Reshaping a nanobody against a DUF1311 domain protein

A tryptophan, set among valines, a glutamate and several lysines, marked a largely helical patch on our target, a DUF1311 domain-containing protein from Gammaproteobacteria. Every structure here was modeled, and every effect on binding is an estimate that no experiment has checked.

The target sequence was: MKVWIFTLLGMLTLDTAQVWANGVSQGYTQCMNNSYGKISQSQKCIKTEQKAQTKRLKKHYKAYVKRSAGNASNIQQQHQLWENRVKQRCYLSTQSDFAALQRAQCVLLQTAERADYYQGQFVGIK

The starting nanobody was: DVQLVESGGGLVQPGGSLRLSCAASGFDSLTDAMGWFRQAPGKEREFIGAIPVSGGETYYAVSEKGRFTISRDNSKNTLYLQMNSLRPEDTAVYYCAAAELLLFGLSEEDVDYWGQGTLVTVSS

Folding the sequences together gives this model.
């Protein structure tokens, strides 16, 4: 049976790393590599990708809520708990330009991970 | 349909306080964010803060520095903005907004529903 064609690698609950392969785009990775560590250029890369990942997160969140009829309130609450965790992980009190870059990248990676999580609810590995 | 009606704007002296209200109706199960924006003359519309309808922590724009407090009365479907220590630069049209999802704040392009706005003028 071909059920593993798209998760060929894949076997597993332990393969949550493969779900992570959908994270940030290749365009983001190339943009960051071409910035050569320059803060302002890196911030532009992050801002562009954050916009795309926010759009992706909202798309899959909406689909998840609609398919989980009667469970919307719980999904909304879990989303707010996730946002609180991101704030605790990413929002440092340091005010340097480098710290602001690190915070933006932290928020970006958490956003991409959550978009993957909502997208993964679609495929429903049980 | 979601409808949002702001009230409470007006003229206030510097250092004064105002409380804005936003009466909401027609919410569907997918609308989970309400918030406030403002637009000063000649400027872009600016996010102030937002709250999830389902419960959770209020999200404030960094620039507000604790002078503004957002609250919601679930029994009346009303969002409030308490503004203290008002300054002339707070003069703006204040808008109530609603959206499907709160994600580290609320960007203008993600707002699904706007109120008509209420004018706040801070002047001596």
């Amino acid at each position: 049976m071909k059920v593993w064609i798209f998760t060929l690698l894949g076997m597993l609950t332990l393969d949550t790393a493969q779900v992570w392969a959908n994270g940030v785009s290749q365009g983001y990775t190339q943009c960051m590599n071409n910035s050569y560590g320059k803060i302002s250029q890196s911030q532009k890369c992050i801002k562009t990708e954050q916009k795309a990942q926010t759009k992706r997160l909202k798309k899959h969140y909406k689909a998840y809520v609609k398919r989980s009829a009667g469970n919307a309130s719980n999904i909304q609450q879990q989303h707010q708990l996730w946002e609180n965790r991101v704030k605790q992980r990413c929002y440092l009190s340091t005010q340097s330009d480098f710290a602001a870059l690190q915070r933006a990248q932290c928020v970006l990676l958490q956003t991409a991970e959550r978009a993957d999580y909502y997208q993964g609810q679609f495929v429903g590995i049980k | 349909d979601v409808q949002l009606v702001e009230s409470g704007g007006g003229l206030v002296q510097p250092g004064g306080s105002l409380r804005l209200s936003c009466a909401a109706s027609g919410f569907d199960s997918l609308t989970d964010a309400m918030g406030w924006f403002r637009q000063a003359p000649g400027k872009e519309r600016e996010f102030i803060g937002a709250i999830p309808v389902s419960g959770g922590e209020t999200y404030y724009a960094v620039s507000e520095k604790g002078r503004f407090t957002i609250s919601r009365d679930n029994s009346k479907n009303t969002l409030y903005l308490q503004m203290n220590s008002l300054r002339p630069e707070d003069t703006a049209v204040y808008y109530c907004a609603a959206a499907e999802l709160l994600l580290f704040g609320l960007s203008e392009e993600d707002v699904d529903y706007w109120g008509q706005g209420t004018l706040v003028t801070v002047s001596s």

Each variant was made from the best design so far, the incumbent, and compared with it. Edited residues always belonged to the nanobody, and the residues they touched to the target.

We began with T31I/L102F/F104G. T31, in CDR1, had no steady contact. In CDR3, L102 made a backbone hydrogen bond to H79, while F104 lay against W82, E83, V86 and V107 and made a backbone hydrogen bond to E83. The variant was predicted to improve binding and became the incumbent.

I31 still found no partner, but F102 rested on K87 with a backbone hydrogen bond to E83, and G104 made one to Y91. The pose shifted, bringing the nanobody's L101 against W82 and its L103 against E83, while its L30, D32 and P52 left V65, Q76 and Q80, respectively. Removing the ring at 104 may have let the neighboring leucines settle around the tryptophan, though no edit was tested alone.

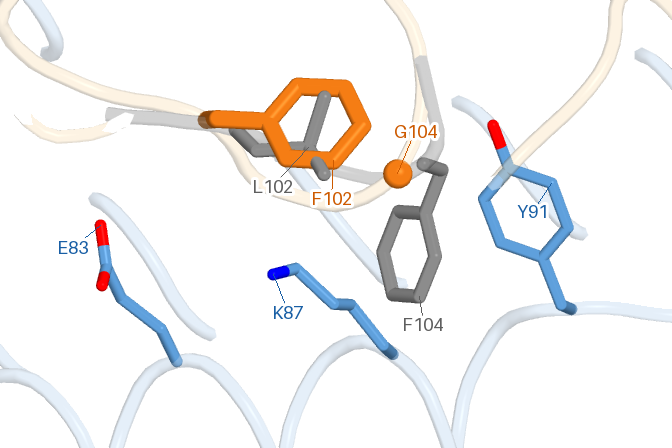
F104G and L102F near target E83, K87 and Y91, with the old binder laid onto the new pose, old side chains gray, new ones orange and target residues blue. These views use one predicted model apiece and draw its polar contacts as dashes; a bond that most other predictions lack is treated as absent in the text.

Next came F102R/L103S/E109D. F102 leaned on K87, L103 now covered W82, E83, V86 and V107, and E109, also in CDR3, formed a salt bridge with K51. The result was a large predicted loss. No reliable pose emerged, plausibly because serine left the hydrophobic patch uncovered and arginine put positive charge beside a lysine.

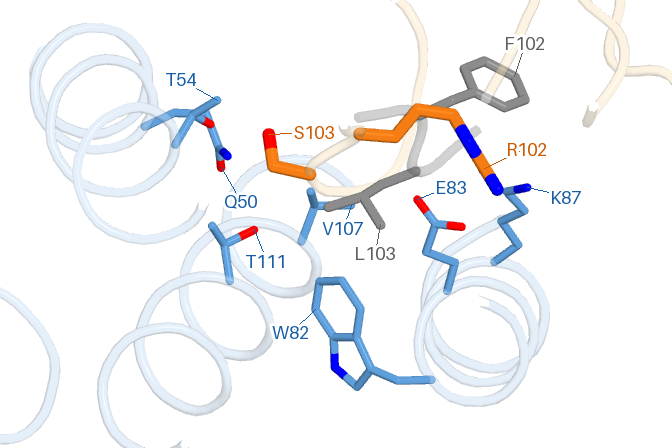
L103S and F102R laid onto the incumbent's pose, near target W82, E83, K87 and V107.

E100Q/G104F/G105V altered a CDR3 glutamate paired with K62 and two glycines whose backbones bonded to Y91. It was expected to hurt badly, and could not be placed with confidence. Glutamine gave up the charge, and the loop may have needed glycine's small size or unusual backbone angles.

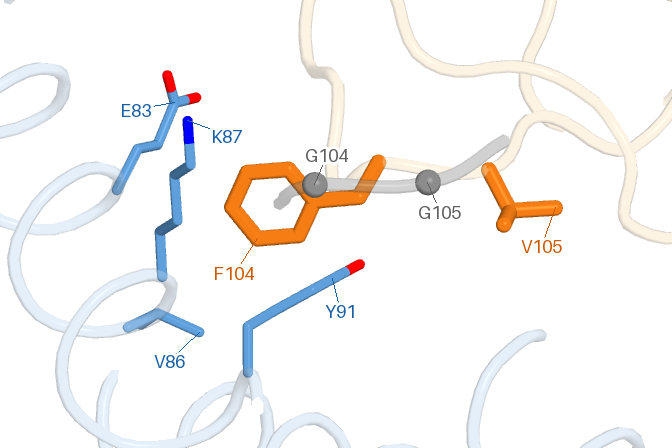
G104F and G105V with target E83, V86, K87 and Y91.

In D32S/L103I, the CDR1 aspartate had sat near the like charge of E83, and the leucine on the W82 patch. Binding was predicted to weaken sharply. S32 gained a hydrogen bond to E83, but I103 kept only W82 and V86, and the nanobody's F102 came off K87. Isoleucine branches closer to the backbone than leucine, so shape may have mattered as well as hydrophobicity.

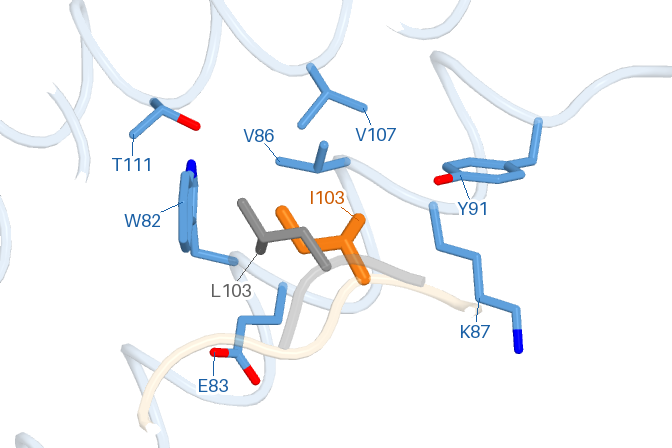
L103I among target W82, E83, V86, K87 and V107.

Y59W/D112Y replaced a CDR2 tyrosine lying against K87 and a CDR3 aspartate salt-bridged to K58. This pair was predicted to impair binding severely. The pose was unresolved, leaving the larger ring and the missing charge as possible causes.

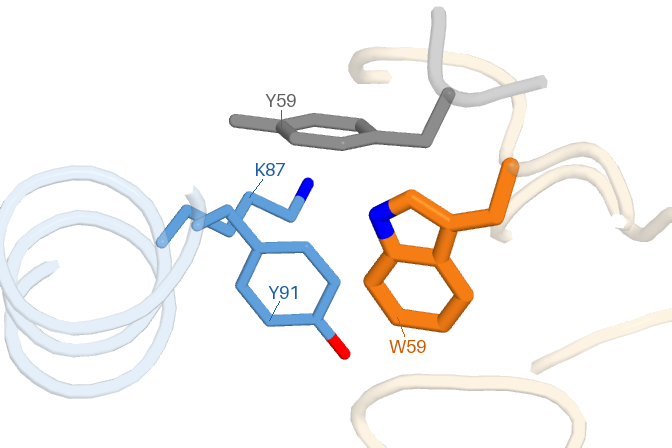
Y59W beside target K87 and Y91.

With Y59F/L103D/E109Y, the residues replaced had touched K87, the W82 patch and K51, in that order. A steep predicted loss followed, with no dependable pose. Burying a carboxylate among nonpolar side chains is costly, which made the new D103 a natural suspect, although the charge partner of K51 was gone too.

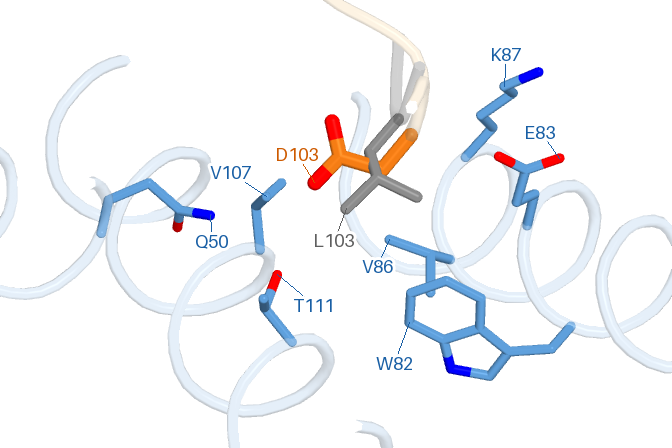
L103D laid onto the incumbent's pose, near target W82, E83, V86 and V107.

L30Y/E100Q changed two neighbors of target K62: the CDR1 leucine, which also touched Y61, and the glutamate that supplied a salt bridge. The variant was expected to hurt considerably, and its placement was uncertain. Both variants carrying E100Q had now fared poorly, hinting that the charge mattered, but tyrosine's hydroxyl could also have been unwelcome.

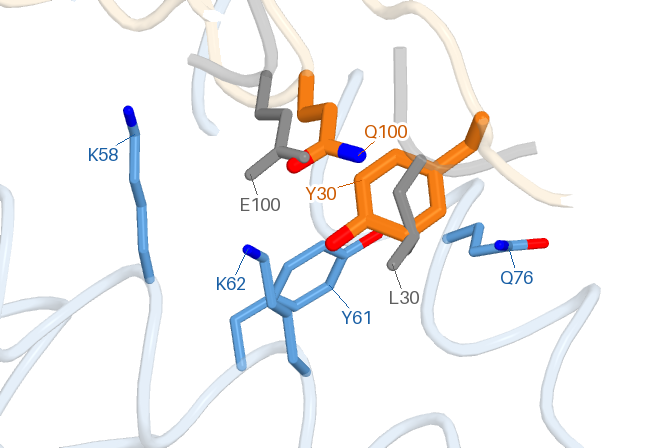
L30Y and E100Q laid onto the incumbent's pose, near target K58, Y61, K62 and Q76.

Then came S29D/F102R. S29, in CDR1, only grazed Q76, whereas F102 met both K87 and E83. Predicted binding fell a long way, and no clear pose was found. An aromatic ring can lie along a lysine's hydrocarbon stem, while arginine would probably be repelled by its tip, though the aspartate's share remained unknown.

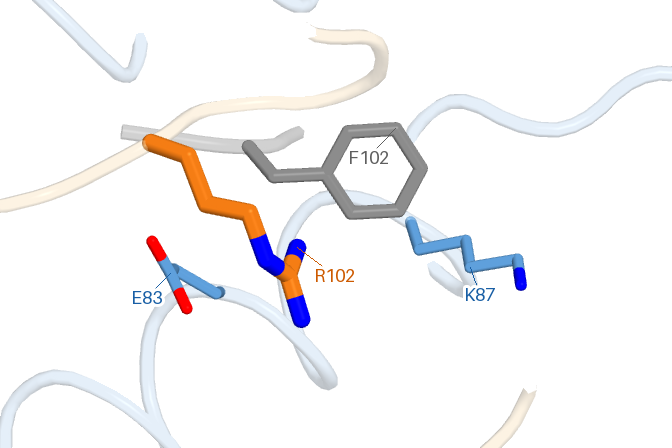
F102R beside target E83 and K87.

L30F/E109D exchanged the leucine touching Y61 and K62 and shortened the glutamate paired with K51. It was predicted to strengthen binding greatly, and both edits joined the incumbent. F30 kept Y61 and K62 and also reached V65, while D109 still touched K51 but lost the salt bridge. The broader nonpolar contact seemed the likelier source of the gain, though the edits were not separated. The earlier tyrosine at 30 had differed in both its hydroxyl and its companion edit, E100Q.

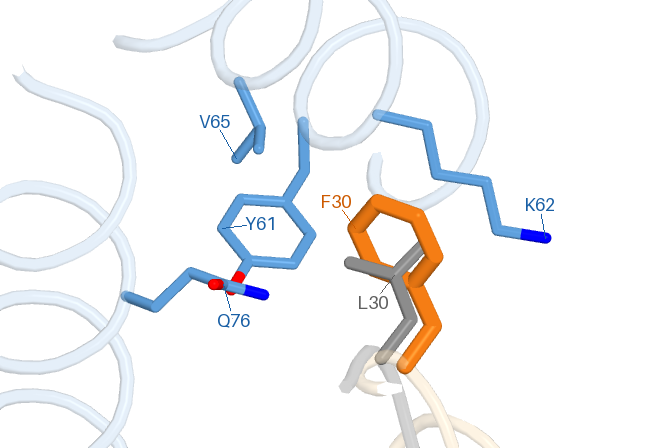
L30F with target Y61, K62, V65 and Q76.

On that background, L101S/G104D/G105H changed the middle of CDR3. L101 had nestled against T54 and W82, G104 had brushed K87 and Y91, and G105 had made a backbone hydrogen bond to Y91. The predicted loss was large, and the model gave no trustworthy pose. Stripping nonpolar cover from the tryptophan and stiffening the glycine pair could each have contributed.

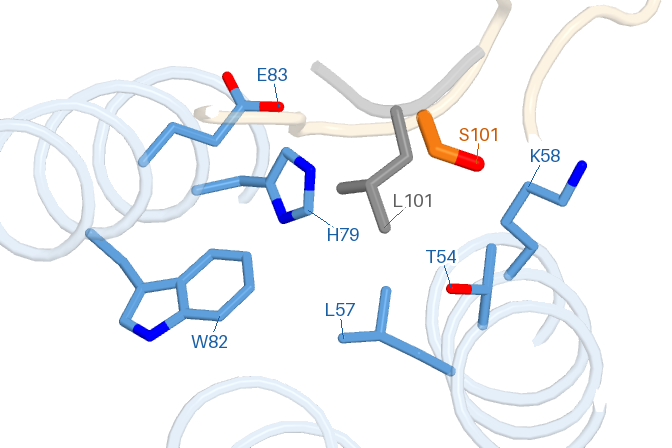
L101S laid onto the incumbent's pose, near target T54, L57, H79 and W82.

S29V/M34L/P52S involved CDR1 and CDR2. S29 skimmed Q76, M34 had no lasting contact, and P52 just reached K87. Together the edits were expected to hurt a great deal. No convincing pose remained, and the sparse original contacts did not explain why; altered loop shape was one possibility.

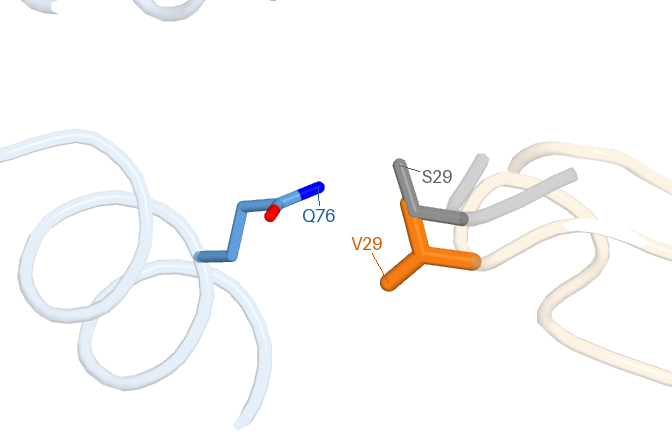
S29V laid onto the incumbent's pose, near target Q76.

P52S/G105S took the same proline near K87, along with the glycine bonded to Y91. It was predicted to impair binding markedly. S52 had no steady partner, while S105 still hydrogen-bonded to Y91. Such small contact changes hardly accounted for the outcome, so the backbone preferences of proline or glycine may have been what counted.

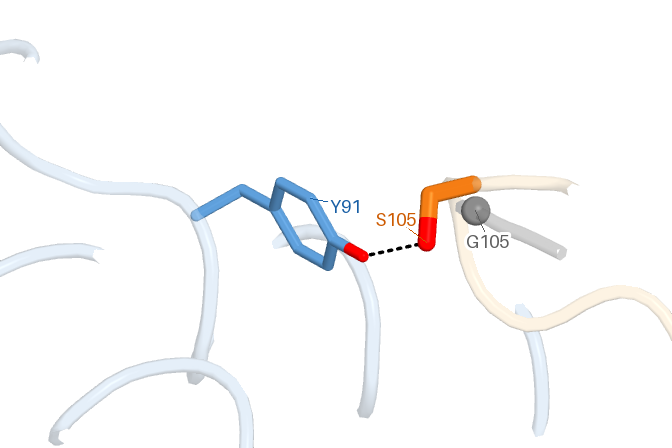
G105S beside target Y91.

In D32H/L101A/G105L, the aspartate had been close to E83, the leucine against T54 and W82, and the glycine bonded to Y91. The outcome was a heavy predicted loss. The nanobody adopted a different pose, in which H32 hydrogen-bonded to E83 but neither A101 nor L105 held a contact. Relieving the like-charge pairing apparently could not offset the changes in CDR3.

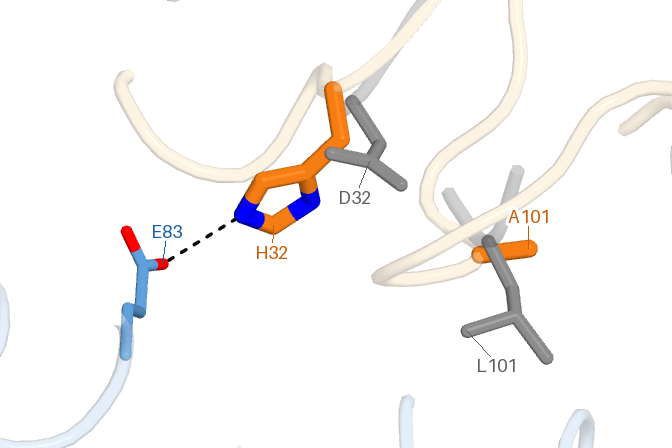
L101A and D32H with target E83, the old binder laid onto the new pose.

F30D/L103S replaced the ring on Y61, K62 and V65 and the leucine on the W82 patch. Binding was predicted to become far weaker, with no credible pose. Small polar side chains were probably poor substitutes at these two nonpolar contacts.

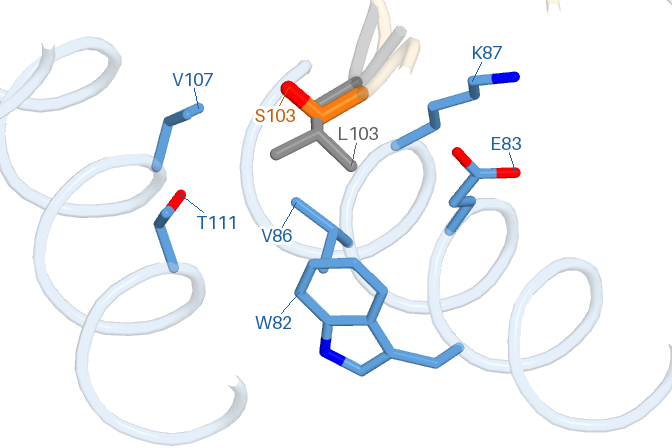
L103S laid onto the incumbent's pose, near target W82, E83, V86 and V107.

Y59D/G104Y/D110T changed the tyrosine on K87, the glycine lightly touching K87 and Y91, and a CDR3 aspartate with no steady partner. This variant was expected to hurt substantially. D59 and T110 made no stable contact, yet Y104 lay against target K87 and R103. The nanobody's F102 also recovered a backbone hydrogen bond to E83, and its D109 gained a salt bridge to K47. Losing the ring at 59 or the flexibility at 104 may have outweighed these additions, but the contacts alone did not settle it.

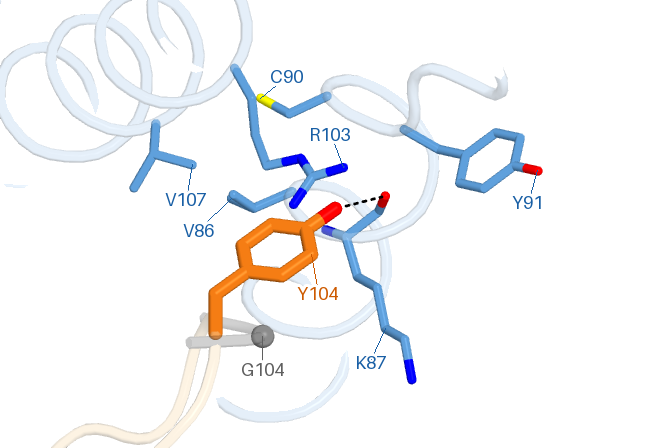
G104Y among target V86, K87, Y91, R103 and V107.

The best design therefore carried L30F/T31I/L102F/F104G/E109D, with a confidently modeled interface and a large predicted gain over the start.

Its sequence was: DVQLVESGGGLVQPGGSLRLSCAASGFDSFIDAMGWFRQAPGKEREFIGAIPVSGGETYYAVSEKGRFTISRDNSKNTLYLQMNSLRPEDTAVYYCAAAELFLGGLSEDDVDYWGQGTLVTVSS

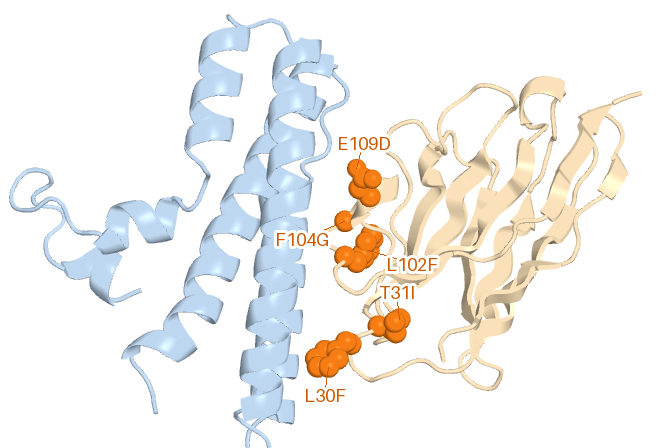
The whole final complex, with the target pale blue, the binder pale orange and side chains that differ from the start as orange spheres.

So what did this target want? The predictions favored a nonpolar core, with nanobody leucines at 101 and 103 around target W82, phenylalanine at 30 against Y61, K62 and V65, and the rings of Y59 and F102 against K87. They favored keeping glycines at 104 and 105 beside Y91, and acidic side chains at 100 and 112 opposite K62 and K58.

They disfavored variants that made the core smaller or polar, swapped in isoleucine at 103, put arginine at 102, or replaced the glycines or the proline at 52. Because the edits always came in groups, these preferences were inferences from combinations, and a new hydrogen bond or salt bridge did not guarantee a predicted gain.